# A minibinder on the helices and loops of PapB

The starting design is a helical minibinder of 83 residues set against PapB, the major pilus subunit operon regulatory protein of Enterobacterales. All structures and binding outcomes described here come from computation, not from experiment.

Target sequence: MTIQSLSNIFSCAHRLIPGNTNQEHLRLLIDISTIRSDKIINALNDYFVLGESRANVCEKYNVNQGYLSLKIRELQGLSAQVYNLFPYYA

Starting binder: RREEIKEAFERLRRLAEEHGDQIRERLRELDENDEENGGDEIDFVEMFDAFVSMTEEEVEEMDDDDTSFIEFVEFIERLVEES

Computed backbone of the complex, before any changes:
Amino acid sequence: MTIQSLSNIFSCAHRLIPGNTNQEHLRLLIDISTIRSDKIINALNDYFVLGESRANVCEKYNVNQGYLSLKIRELQGLSAQVYNLFPYYA
Amino acid sequence: RREEIKEAFERLRRLAEEHGDQIRERLRELDENDEENGGDEIDFVEMFDAFVSMTEEEVEEMDDDDTSFIEFVEFIERLVEES
Repeated sequence: MTIQSLSNIFSCAHRLIPGNTNQEHLRLLIDISTIRSDKIINALNDYFVLGESRANVCEKYNVNQGYLSLKIRELQGLSAQVYNLFPYYA
Repeated sequence: RREEIKEAFERLRRLAEEHGDQIRERLRELDENDEENGGDEIDFVEMFDAFVSMTEEEVEEMDDDDTSFIEFVEFIERLVEES
């Protein structure tokens, strides 16, 4: 059971986990993206760092759900790219 | 550019009007084949429908250099062309 839990965590190593994402990690990913809207950044922080649902953050910040979903996918893609590049710098 | 974003929205809405059912069927297939994405929380059909329903105020609040949105619209265009 503990080994299976660790295996699931390792199999998702590049995924940003909602509610369990480091704030500075997210900030750095946003910096290399084109995302600059404060409303979207606040929604992403609440979603990834604090673990609030997509529906709640969209209502809270008046953000379109499709637009937020696209930005979530964008950051997951950037995370995977950085993860795959990291061995070449370490 | 803001005008490029507005043009992309006009293209997306035209695609939805002319090919919406076809696009949703293709996106549904992608959502079904995406077993490793952690389940059904990331839904291409839901995202497409939400974009089509965006208000002009919401469009105006998008970043001027929204490359990922432009790429999404181009992806939808390619789905139609490949069918």

The binder's Phe44, Met47, Phe51 and Phe69 cover a target helix that presents Gly66, Tyr67, Ser69, Leu70 and Arg73. Beside this largely nonpolar patch, binder Glu61 and Asp66 form salt bridges with target Lys39 and Lys71. Each candidate is made from the best design so far, called the baseline, and compared with it. The residues changed are always the binder's.

## The acidic loop and its neighbours

The first candidate changes Ser68 to Thr in helix 4, where serine packs against target Leu70 and Glu74 and hydrogen-bonds to Lys71 and Glu74. The change is predicted to be tolerated, with no clear gain, so the baseline stays. Threonine loses the bond to Lys71 but keeps the other contacts, and its retained hydroxyl probably makes it an adequate substitute.

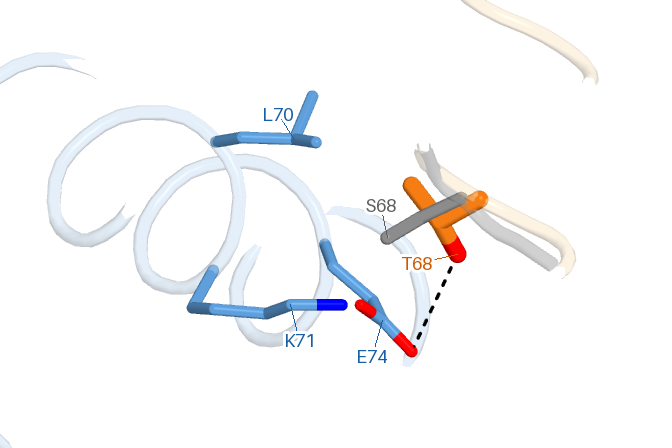
Ser68 to Thr beside target Leu70, Lys71 and Glu74, with the old side chain gray, the new one orange and target residues blue. These views use one predicted model apiece and draw its polar contacts as dashes; a bond that most other predictions lack is treated as absent in the text.

Glu61 to Arg alters the helix 3 partner of target Lys39. Predicted affinity is lower. Arginine reaches the backbone of target Asn62, but that hydrogen bond apparently cannot repay turning a salt bridge into a meeting of positive charges.

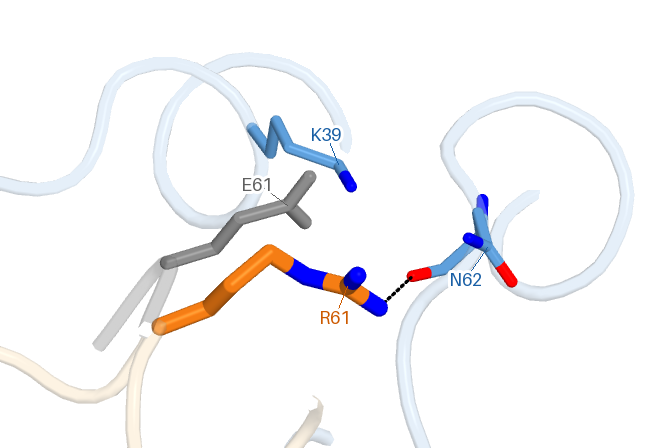
Glu61 to Arg, with target Lys39 and Asn62.

Loop residue Asp66 pairs with target Lys71, and both packs against and hydrogen-bonds to Tyr67. Changing Asp66 to Gln is predicted to be severely damaging, leaving no reliable model of the complex. The longer, neutral amide cannot form a salt bridge, which suggests that charge, reach or both matter here.

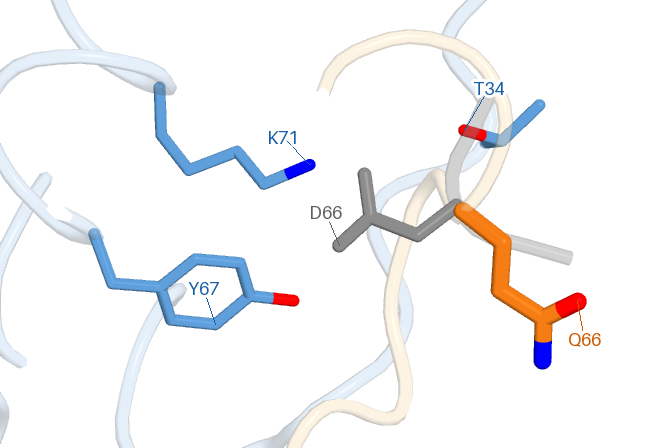
Asp66 to Gln, laid onto the baseline pose, with target Thr34, Tyr67 and Lys71.

Met62 to Leu changes a loop residue resting on target Tyr67. This candidate is inferior by the score. Leucine still meets the ring, but binder Asp63 and Asp65 lose contacts with target Thr34, Arg36 and Ser37. The branched side chain may seat the whole loop less well.

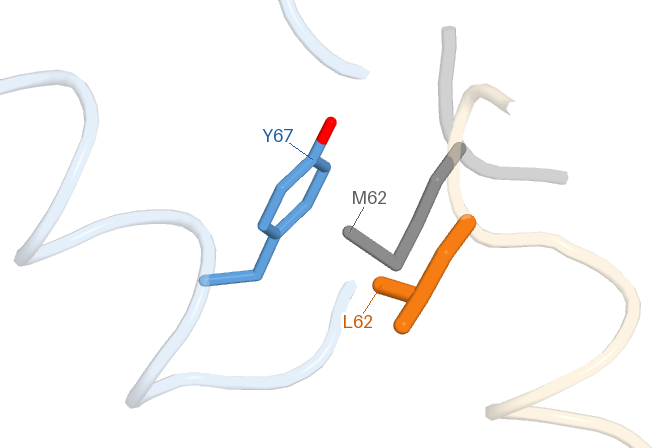
Met62 to Leu, with target Tyr67.

The next candidate combines Phe44 to Val, Asp63 to Arg and Asp65 to Lys. Phe44 lies against target Arg73, Asp63 packs on Arg36 and Ser37 and bonds to their backbone, and the backbone of Asp65 bonds to Thr34. Predicted affinity is far lower, and the binder's placement becomes uncertain. Reversing charges beside a basic target loop is a plausible cause, though valine may share the blame.

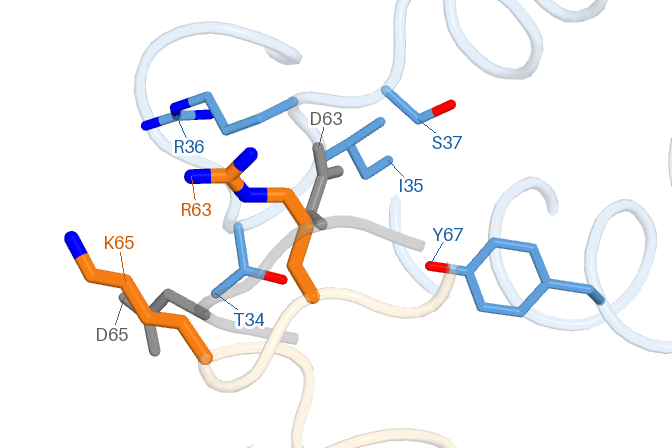
Asp63 to Arg and Asp65 to Lys, with target Thr34, Ile35, Arg36, Ser37 and Tyr67.

## Around target Leu70 and Asn64

In helix 4, Phe69 to Met replaces a ring that packs against target Leu70. The change is predicted to be damaging. Methionine only grazes the leucine, so it probably covers this nonpolar surface less completely.

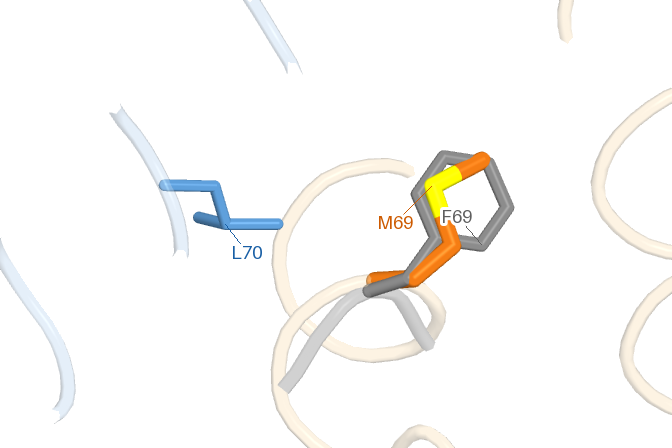
Phe69 to Met, with target Leu70.

Phe51 to Ala shortens a helix 2 side chain spanning target Gly66, Tyr67 and Leu70. By the score, the result is inferior. Alanine makes no lasting contact, and although binder Met54 now reaches Tyr67, a methyl group seems too small to fill the space.

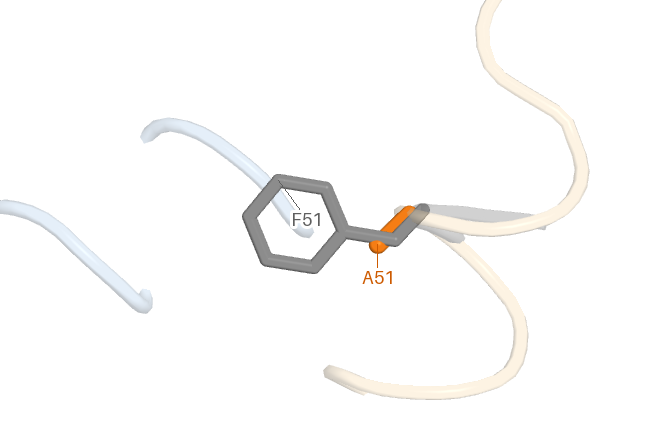
Phe51 to Ala, with the old binder laid onto the new pose and no target residue near enough to draw.

Met54, in the loop after helix 2, leans on target Asn64. With Met54 to Leu, predicted affinity is lower. Leucine keeps that contact, while elsewhere binder Asn37 gains a hydrogen bond to target Arg73 and binder Asp65 loses its bond to Thr34. These shifts offer no clear explanation.

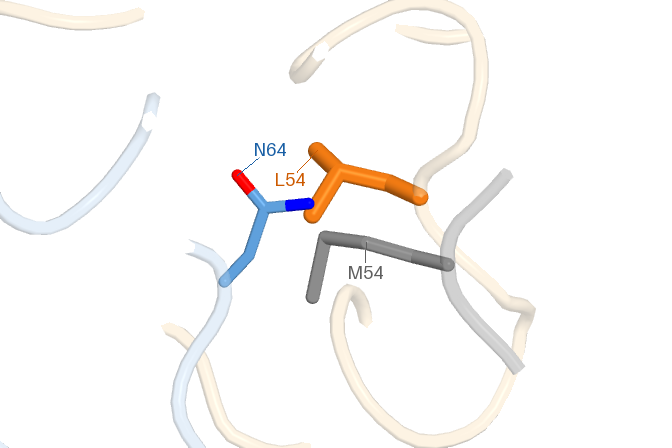
Met54 to Leu, with target Asn64.

Glu58 to Arg changes a helix 3 residue that only brushes target Asn64. The candidate is far inferior by the score, even though arginine packs against target Asn62 and bonds to its side chain and backbone. Binder Ser68 and Asp65 lose hydrogen bonds, and added positive charge may be unwelcome on a face bearing target Lys39. New contacts need not mean a better interface.

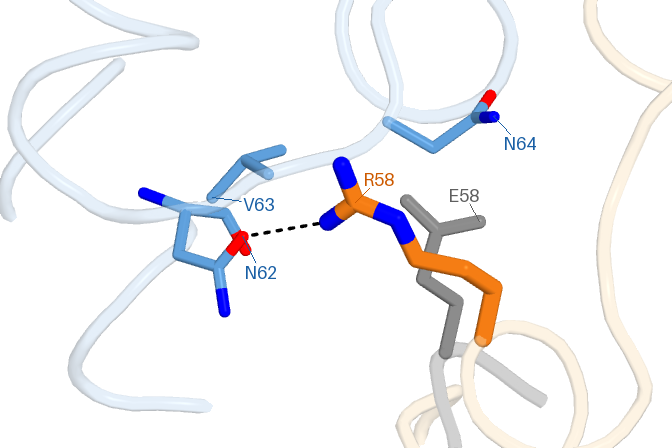
Glu58 to Arg, with target Asn62, Val63 and Asn64.

## Helix 2 and the target's Gly66 to Arg73 face

One candidate joins Glu41 to Trp, Phe44 to Gln and Met47 to Phe. Glu41 skims target Arg54, Phe44 meets Arg73, and Met47 stretches across Gly66, Ser69, Leu70 and Arg73. Together the changes are predicted to be severely damaging, and no dependable pose emerges. A rigid ring may fit poorly where methionine lay, but the individual effects cannot be separated.

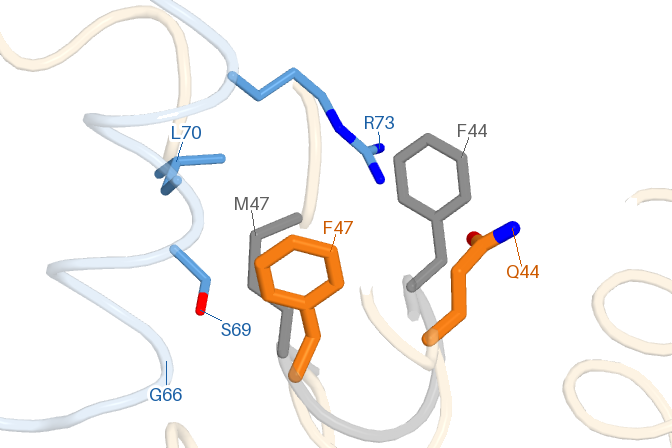
Met47 to Phe and Phe44 to Gln, with target Gly66, Ser69, Leu70 and Arg73.

Met47 to Asn changes that same broadly packed residue alone. Predicted affinity is much lower, again without a trustworthy complex. A short polar amide probably cannot replace a long, flexible, nonpolar chain at the centre of the interface.

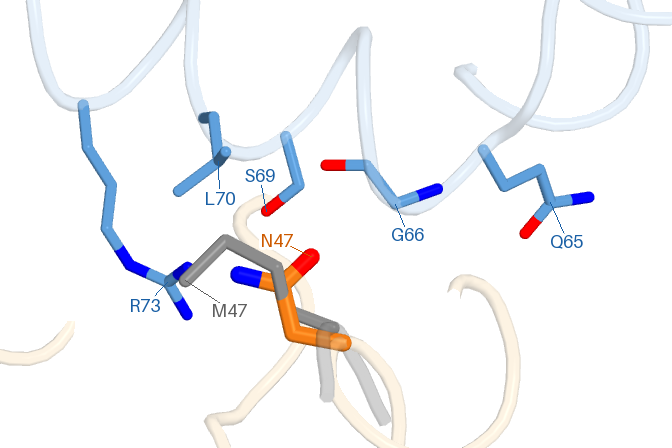
Met47 to Asn, with target Gln65, Gly66, Ser69, Leu70 and Arg73.

## The flanks near target Asn62 and Arg73

Phe44 to Leu, Ser53 to Gln and Glu58 to Gln come together. Beforehand, Phe44 packs on target Arg73, Ser53 has no persistent partner, and Glu58 lightly touches Asn64. The combination is predicted to be advantageous and becomes the baseline. Leu44 preserves the packing, Gln53 grazes Asn64, and Gln58 packs on Asn64 while hydrogen-bonding to Asn62. Binder Glu61 also packs against its target partner Lys39. A neutral amide at 58 may supply polar contact without arginine's charge and bulk, although no single change can claim the gain.

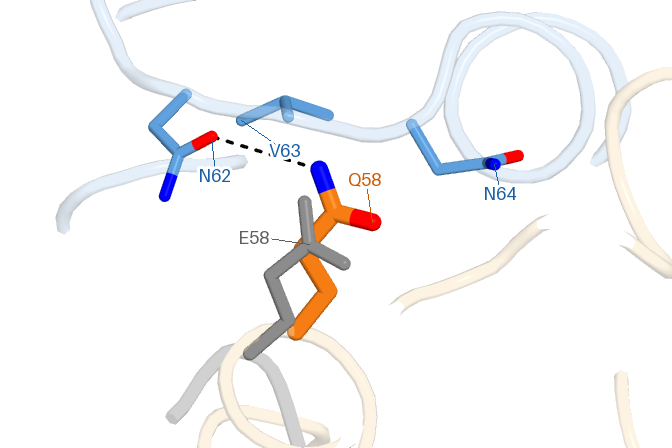
Glu58 to Gln, with target Asn62, Val63 and Asn64.

Next door in helix 3, Glu57 to Tyr replaces a residue at the fringe of target Asn62. Predicted affinity is sharply lower. Tyrosine finds no stable partner, binder Gln58 loses its bond to Asn62, and binder Asp66 stops packing on Tyr67. The lost negative charge or the bulky ring may unsettle these neighbours.

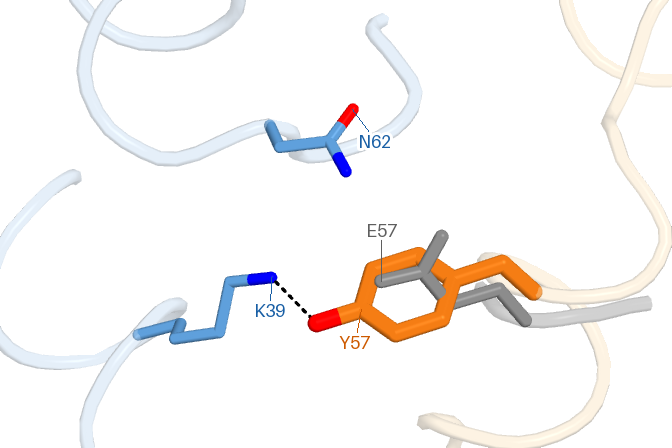
Glu57 to Tyr, with target Lys39 and Asn62.

Asn37 to Leu changes a loop residue with no sustained target contact. This candidate is superior by the score and is carried forward. Leucine just reaches target Arg73, while binder Gln58 adds a bond to the backbone of Asn62 and binder Asp65 loses its bond to Thr34. With so little direct contact, the benefit may come from how the loop settles.

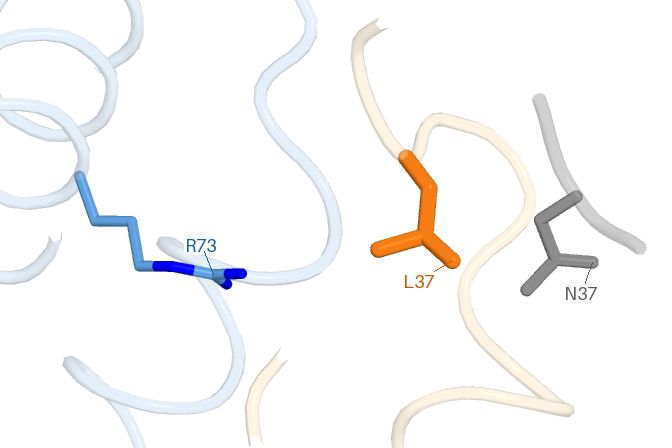
Asn37 to Leu beside target Arg73, with the old binder laid onto the new pose.

## The outer helices and the central patch

Leu30 to Phe, Glu41 to Asp and Asp66 to Gln are tested together. Leu30 in helix 1 has no regular target contact, Glu41 skims target Tyr47 and Arg54, and Asp66 holds Tyr67 and Lys71. The set is predicted to be severely damaging and yields no convincing pose. Asp66 to Gln did the same alone, so it may be sufficient here, leaving the other changes unjudged.

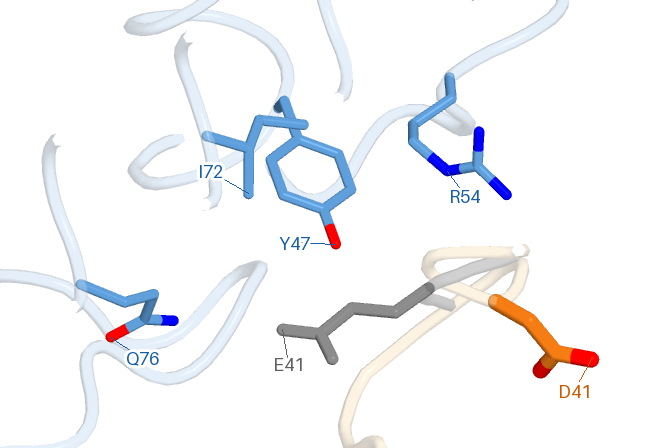
Glu41 to Asp, with target Tyr47, Arg54, Ile72 and Gln76.

Another candidate returns Gln53 to Ser and, in helix 4, changes Thr67 to Phe and Glu71 to Val. Gln53 and Thr67 lightly touch target Asn64 and Thr34 respectively, while Glu71 packs on Met1 and bonds to its backbone. Predicted affinity is lower. Ser53 still grazes Asn64, the backbone of Phe67 bonds to Thr34, and Val71 packs on Phe10. Other contacts form near the target's N-terminus, but binder Gln58 loses its bonds to Asn62, perhaps because the binder shifts. The responsible change is unclear.

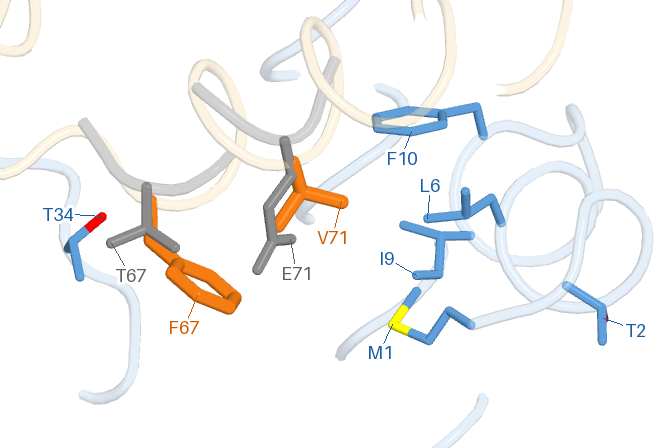
Glu71 to Val and Thr67 to Phe, with target Met1, Thr2, Leu6, Ile9, Phe10 and Thr34.

Ala50 to Gly removes a helix 2 methyl group that packs on target Gln65, at a position whose backbone bonds to Asn64. The score rates this candidate inferior. The backbone bond survives, but the packing goes, as do binder Gln58's bonds to target Asn62. Glycine may also loosen the helix.

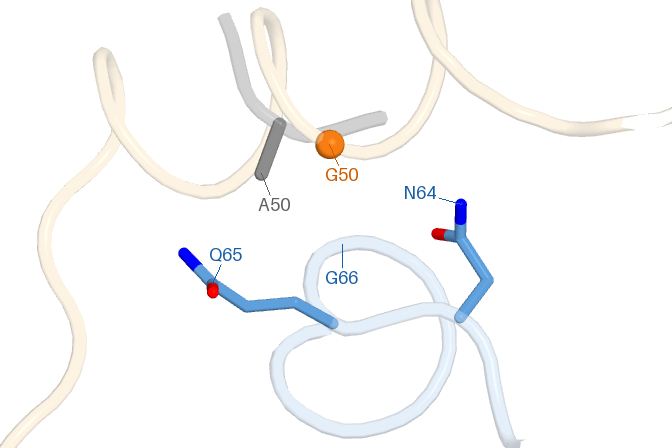
Ala50 to Gly, with target Asn64, Gln65 and Gly66.

Arg78 to Leu alters a helix 4 position with no consistent target partner. The change is predicted to be strongly damaging. Leucine has no partner either, and the contacts leave the loss unexplained. An effect on the binder's own fold is possible.

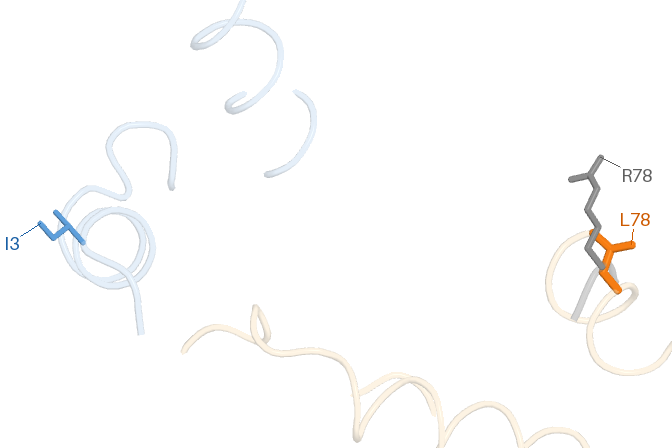
Arg78 to Leu, with target Ile3.

Phe51 to Met revisits the side chain over target Gly66, Tyr67 and Leu70. Predicted affinity is higher, and the change is kept. Methionine packs on Gly66 and Leu70 but gives up Tyr67. Binder Phe69 regains its packing on Leu70, while binder Ala50 leaves Gln65. Unlike alanine, methionine is long enough to cover the patch, and it may adapt to its neighbours better than a ring does.

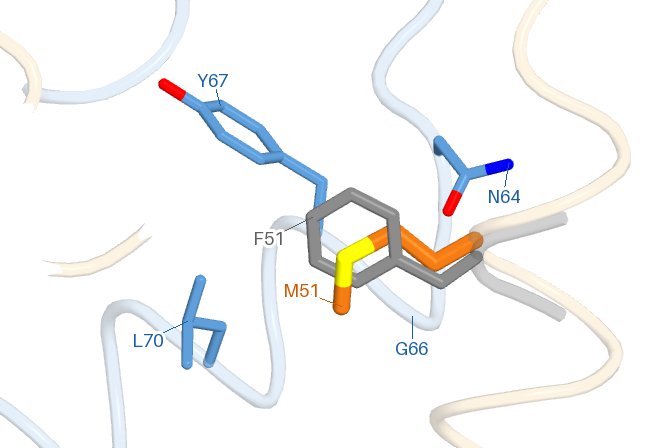
Phe51 to Met, with target Asn64, Gly66, Tyr67 and Leu70.

## The whole interface

This last candidate is the best overall, with a confidently modelled interface and a predicted affinity far higher than the start's. It carries Asn37 to Leu, Phe44 to Leu, Phe51 to Met, Ser53 to Gln and Glu58 to Gln.

Final binder: RREEIKEAFERLRRLAEEHGDQIRERLRELDENDEELGGDEIDLVEMFDAMVQMTEEQVEEMDDDDTSFIEFVEFIERLVEES

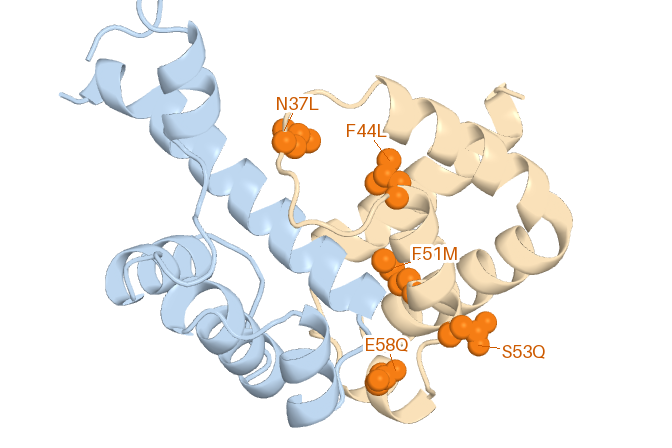
The final complex, with the target pale blue, the binder pale orange and side chains that differ from the start as orange spheres.

The predictions favor nonpolar cover over the target helix from Gly66 to Arg73: flexible methionines at binder positions 47 and 51, phenylalanine at 69, and leucine as a workable choice at 44. Alongside, they prefer methionine to leucine at 54 and 62, alanine to glycine at 50, and leucine to asparagine at 37.

Around that patch, they favor acidic binder residues, with Asp66 facing target Lys71 and Tyr67, Glu61 facing Lys39 and, less certainly, Asp63 beside Arg36. A small hydroxyl side chain suits binder position 68, and glutamine at 58 appears to suit target Asn62 and Asn64. They disfavor added positive charge near the target's basic residues, a short polar group at 47 and a tiny one at 51. Binder Glu57 and Arg78 are also best retained, since replacing either is predicted to be very costly despite little or no direct contact.